# Side-chain changes in a minibinder against a cysteine desulfurase associated protein

The target was the cysteine desulfurase associated protein of Ligilactobacillus saerimneri.

Target sequence: MAYTTEAQIKGDSQVYGLSPQIKRYSLLDVGFLELKNGKFQLERPLNPDAGKAAFYLKMTVNKDLKKFKLMTTTASGLQQVDIFKRNDPAMLEQLQYILAELLDRDILIKK

Starting minibinder sequence: NRLLRRLRKLVRKLRKLRRNPRVRRRFKRQLQQVREKLEQISVIREEIANLRNRRRRRRERRAGYQRMGELIRQIERIYRQIRRGMRRLRRQ

All structures and binding outcomes described here were computed, and none was measured.

## Helices 2 and 3 along target residues 28–43 and 76

The first candidate carried R29M+Q30R in binder helix 2. R29 had hydrogen-bonded to the backbone of target L28, while Q30 had no persistent partner. The pair was predicted to stabilize the complex, and this candidate became the current lead. M29 lay against target D29, R30 made no lasting contact, and binder R77 gained packing against target L33. Methionine may have suited the target helix by offering a flexible nonpolar surface, but neither change was tested alone.

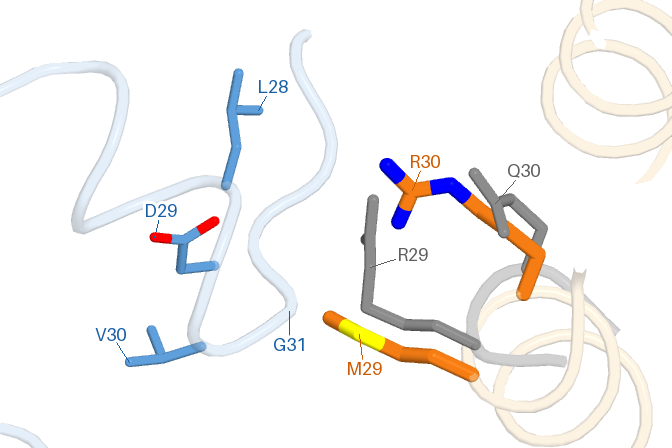
R29M+Q30R beside target L28, D29, V30 and G31, with old side chains in gray, new ones in orange and target residues in blue. Dashes in these pictures mark polar contacts in a single prediction; the text goes by what most predictions agree on, which may be fewer bonds.

Q74Y+Q81F altered binder helix 3. Q74 had rested on target L33 and L35 and hydrogen-bonded to target Q41, whereas Q81 had only grazed L33. The model indicated impaired binding relative to the current lead. Y74 packed against target L33 and Q41 and bonded to the Q41 backbone, while F81 found no stable partner. Binder R30 gained backbone hydrogen bonds, but binder E36 and I44 lost contacts, suggesting that the aromatic rings shifted the fit.

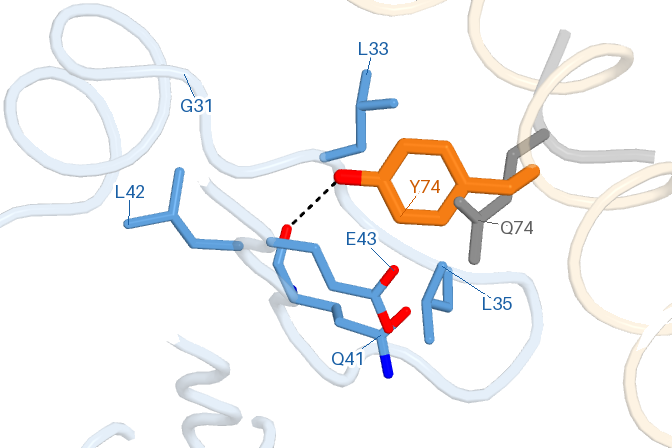
Q74Y with target G31, L33, L35, Q41, L42 and E43.

In helix 2, K37E+E47L replaced a lysine that had brushed target L33 and E43 and a glutamate that had hydrogen-bonded to target S76. Modeling suggested that the binder lost much of its affinity. It could no longer be placed reliably on the target. Repulsion between binder E37 and target E43 was one plausible cause, and the inability of leucine to hydrogen-bond through its side chain was another.

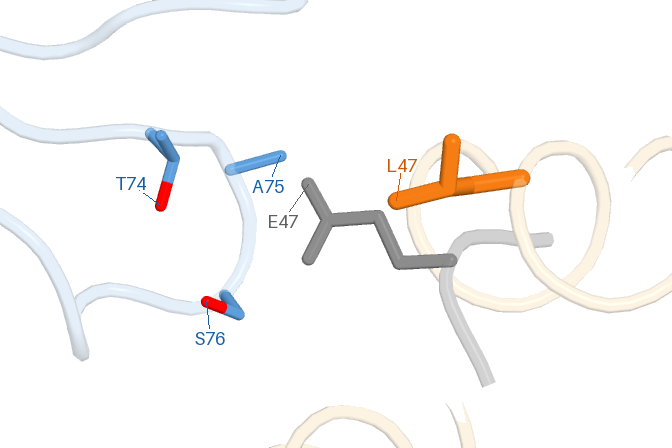
E47L near target T74, A75 and S76.

## Helix 3 and the target strands around L33 and Q41

Q74K put a positive charge in place of the binder glutamine that contacted target L33, L35 and Q41. This change was predicted to destabilize the complex severely, and no well-defined binding mode remained. Lysine cannot accept a hydrogen bond as an amide can, and its charge was probably costly beside the target leucines.

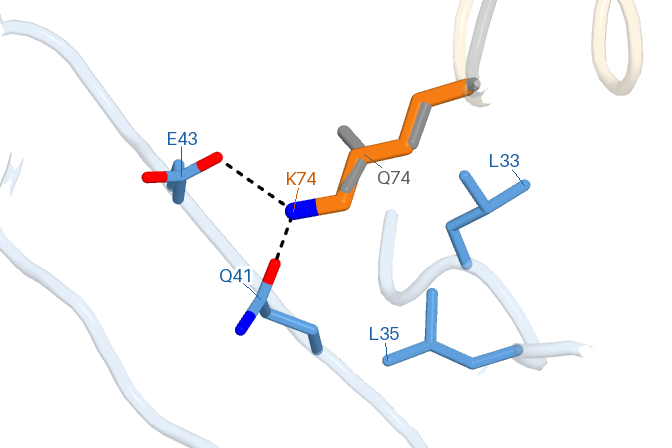
Q74K with target L33, L35, Q41 and E43.

E47D+Q74R shortened the binder side chain bonded to target S76 and introduced arginine opposite target L33, L35 and Q41. The model returned greatly impaired binding. D47 had no consistent contact, R74 kept the leucine packing without the bond to Q41, and the salt bridge from binder E36 to target R44 disappeared. Both changed positions thus gave up hydrogen bonds, and either loss may have mattered.

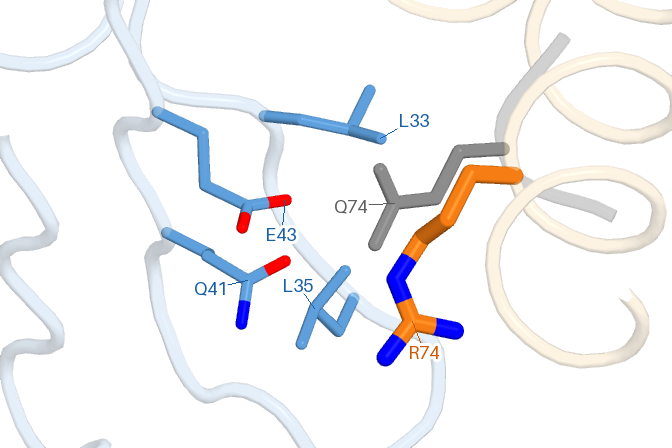
Q74R beside target L33, L35, Q41 and E43.

R77W lay one turn further along helix 3, where arginine had packed against target L33 and L35 and bonded to the backbone of target E34. Modeled affinity fell sharply. W77 kept the backbone bond but packed against target L35 and K36, leaving L33. Binder R80 approached the like-charged K36, binder E36 lost target R44 and P45, and binder Q33 gained a bond to the target F32 backbone. The rigid indole may have displaced the binder where flexible arginine had adapted to the surface.

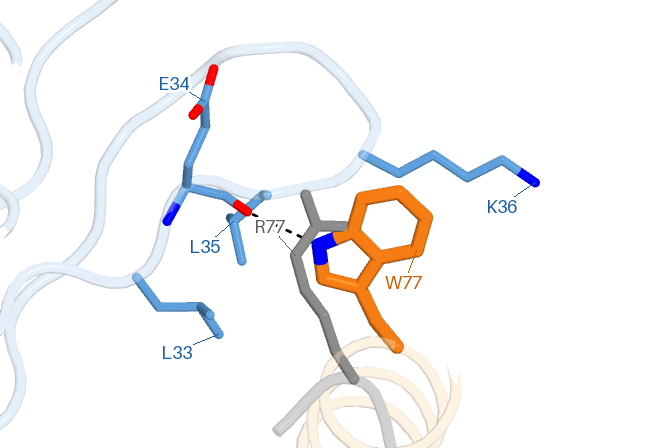
R77W with target L33, E34, L35 and K36.

## Contacts around target E43 and the neighboring loops

E39I+R67S involved both contacting helices. Binder E39 had only skimmed target G51, K52, A53 and Y56. Binder R67 had formed a salt bridge with target E43 and leaned on target S76, close to the positive charge of target K58. The predicted outcome was a much less stable complex, with no dependable bound arrangement. Serine was probably too short to replace the arginine contacts, although a cost from I39 could not be excluded.

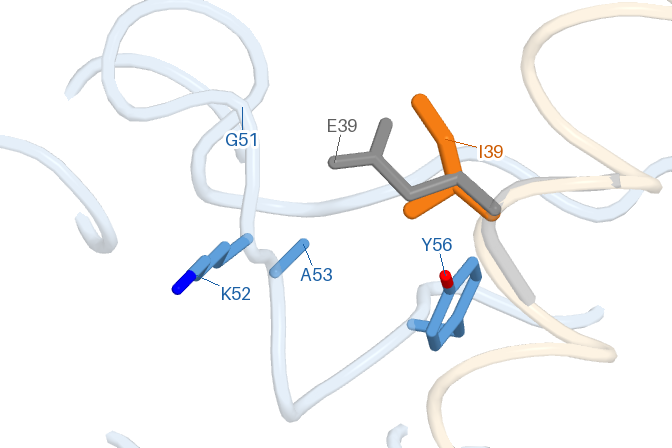
E39I, with the candidate superimposed on the earlier design's pose, near target G51, K52, A53 and Y56.

R67Q+Q74R swapped the residue types at two helix 3 sites, the first contacting target E43 and S76 and the second target L33, L35 and Q41. Computed binding was greatly impaired, and the position of the binder became uncertain. Because net charge was preserved, the result suggested that the placement of the charge and the amide mattered.

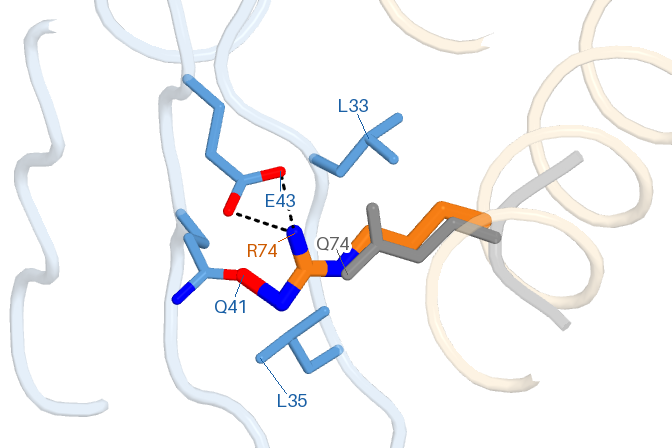
Q74R shown with target L33, L35, Q41 and E43.

I44D introduced a carboxylate where the binder isoleucine had covered target loop residues A75 and S76. Modeling suggested a large loss of affinity and gave no trustworthy complex. Aspartate offered less nonpolar surface and would probably have had to shed water against this uncharged stretch of loop.

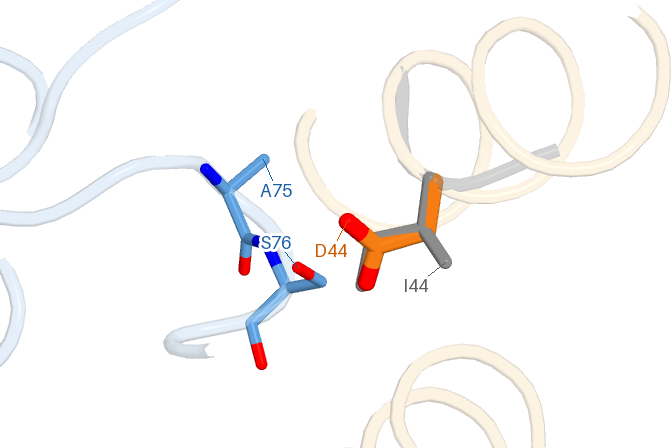
I44D, with the candidate overlaid on the earlier design's pose, beside target A75 and S76.

## The target surface from G31 to P45

E36K+A63I reversed the charge of a binder glutamate that had paired with target R44 and packed against target P45, and enlarged a binder alanine that had touched target L78. The changes were predicted to destabilize the complex strongly, leaving its geometry unresolved. Lysine may have been repelled by R44, or isoleucine may have crowded L78.

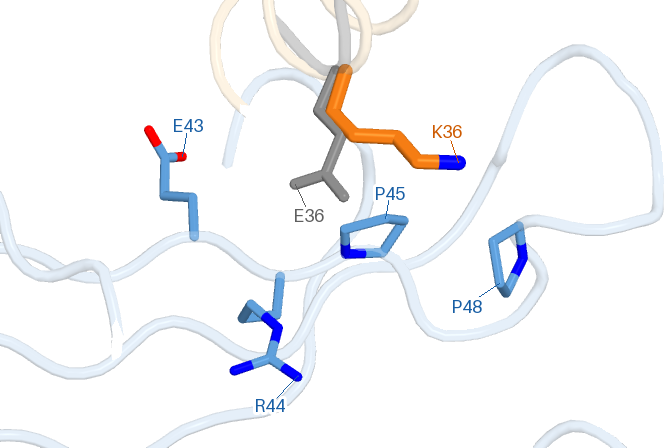
E36K with target E43, R44, P45 and P48.

Q74V substituted a short, branched side chain for the glutamine spanning target L33, L35 and Q41. The model reported far poorer binding and did not settle on a credible placement. Although valine is nonpolar like the target leucines, it presumably lacked both the reach and the hydrogen bonding that this site favored.

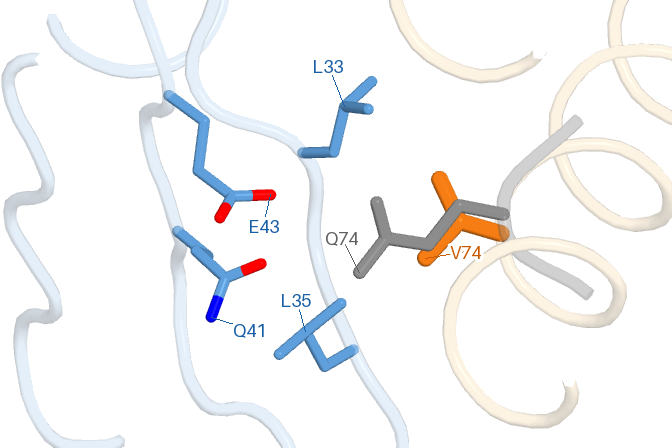
Q74V near target L33, L35, Q41 and E43.

Q33N removed one methylene from the helix 2 side chain that had hydrogen-bonded to the backbone of target G31. The binder was predicted to lose much of its affinity, and no reliable bound structure emerged. Since the amide was retained, the likely problem was that it no longer reached the backbone at a suitable distance or angle.

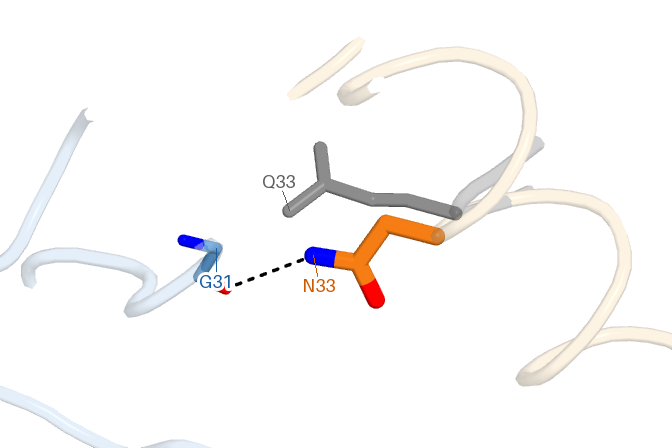
Q33N beside target G31.

E36I+Q74K placed isoleucine at the binder site contacting target R44 and P45, and lysine at the site contacting target L33, L35 and Q41. The computed complex was heavily destabilized and had no clear orientation. Q74K alone had behaved similarly, so this candidate revealed little about I36.

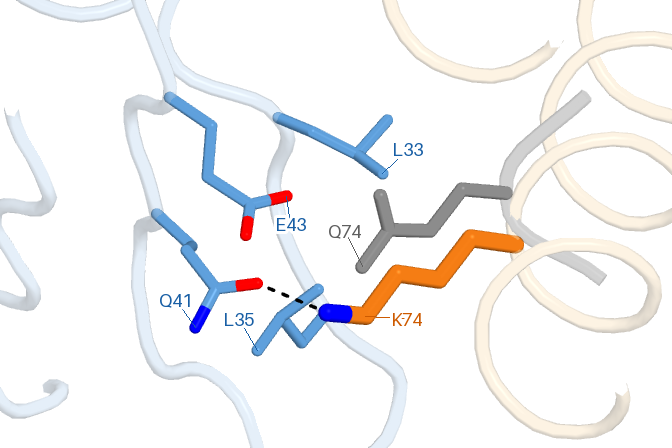
Q74K opposite target L33, L35, Q41 and E43.

E36W exchanged the same glutamate, with its salt bridge to target R44 and packing against target P45, for a large aromatic residue. The model indicated greatly improved binding, and the candidate became the current lead, retaining M29 and R30. W36 packed against both R44 and P45. Binder K37 gained a salt bridge with target E43 and binder R67 reached target L78, while binder I44 lost target A75. Indole rings pack well against arginine and proline, and this broad contact probably outweighed the original ion pair.

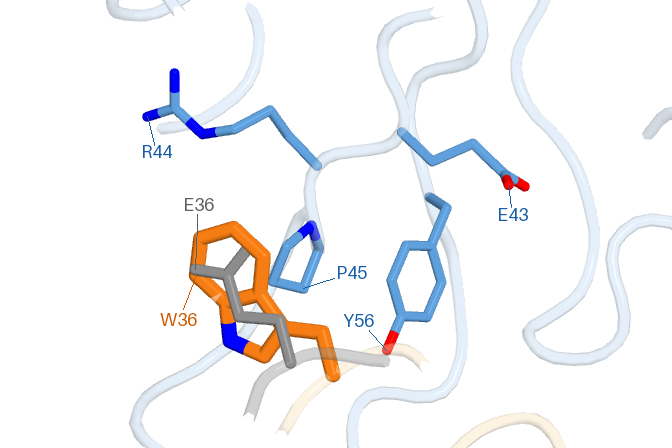
E36W with target E43, R44, P45 and Y56.

## Helix 2 and the target loops at G31, K52 and A75

R30K+V43N changed two helix 2 residues. In the current lead, R30 hydrogen-bonded to the backbone of target G31 and F32, and V43 sat against target A75. Modeling suggested that the binder lost affinity. K30 held no steady contact, while N43 touched target A54 and bonded to target Y56. Binder M29 and Q33 gained contacts, but the salt bridges from binder K37 and E46 to target E43 and K52 were lost, as was the bond from binder R67 to the target S76 backbone. Either change could have driven this rearrangement.

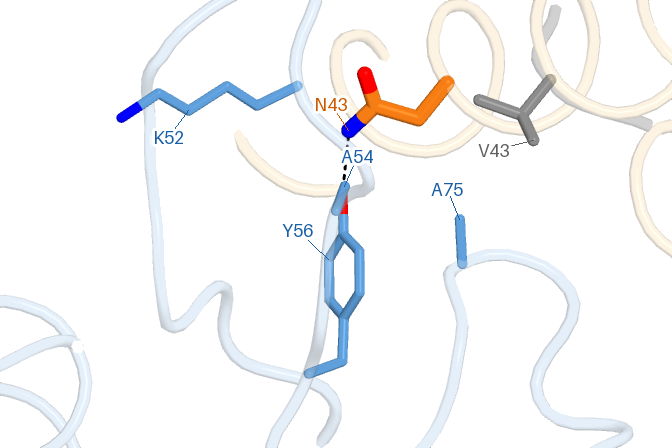
V43N with target K52, A54, Y56 and A75.

Q33E+I44M replaced the glutamine bonded to the target G31 backbone and the isoleucine resting on target S76. The pair was predicted to destabilize the complex greatly. E33 touched G31 without the hydrogen bond, and M44 still met S76. Binder M29 lost target G31 and binder R30 its bond to target F32, while binder E39 gained target G51. As with Q33N, disruption of the backbone bond was a plausible cause, since a carboxylate cannot donate a hydrogen bond, but M44 may also have contributed.

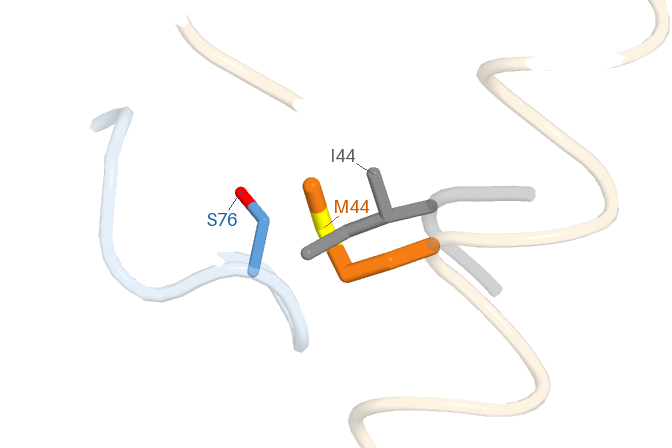
I44M beside target S76.

S42D put a negative charge where the binder serine had hydrogen-bonded to target K52. Predicted binding was essentially unaltered, and the current lead was kept. D42 lay against K52 without forming a salt bridge. The extra charge may have added little because binder E46 already paired with that lysine.

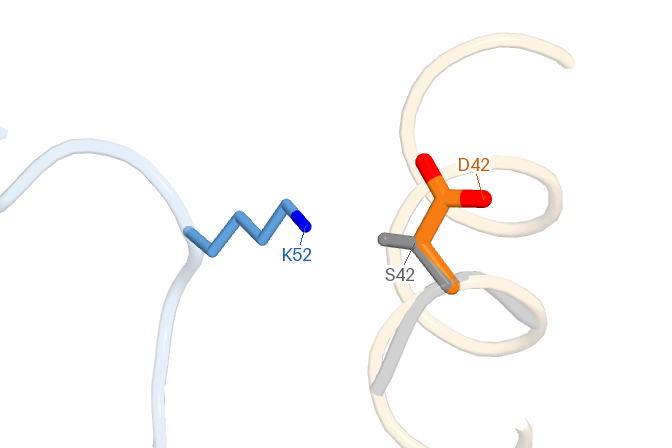
S42D beside target K52.

## The interface as a whole

The best design carried R29M+Q30R+E36W. It was predicted to bind far better than the starting design, and its interface was modeled with confidence.

Final sequence: NRLLRRLRKLVRKLRKLRRNPRVRRRFKMRLQQVRWKLEQISVIREEIANLRNRRRRRRERRAGYQRMGELIRQIERIYRQIRRGMRRLRRQ

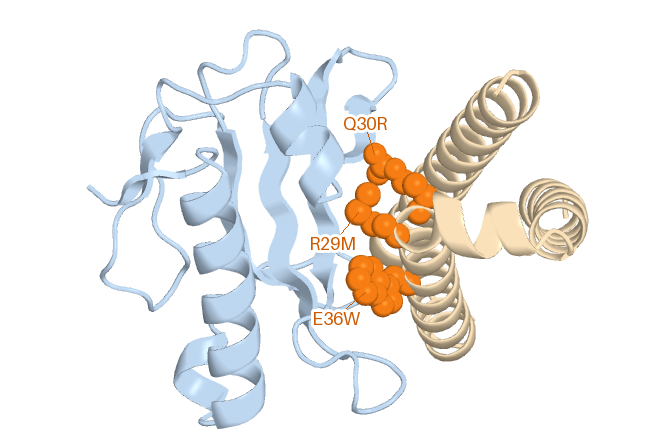
The final complex, with the target in pale blue, the binder in pale orange and side chains that differ from the start as orange spheres.

On binder helix 2, the predictions favored tryptophan at position 36 against target R44 and P45, the only improvement traced to a single change. They also favored glutamine at 33 to reach the target G31 backbone, and nonpolar isoleucine at 44 against target S76. Support for binder M29 and R30 near target G31, K37 opposite target E43, and V43 on target A75 came only from paired changes. Binder Q40, E46 and I78 also made contacts but were never varied, while position 42 accepted serine or aspartate.

On binder helix 3, the predictions favored glutamine at 74, which combined packing on target L33 and L35 with a hydrogen bond to target Q41. Arginine was preferred at 77 over the same leucines and, less certainly, at 67 opposite target E43. Single changes argued against lysine or valine at binder position 74, tryptophan at 77, asparagine at 33 and aspartate at 44. Overall, the modeled target favored aromatic packing at its R44–P45 patch, flanked by polar side chains long enough to reach its backbone and strands.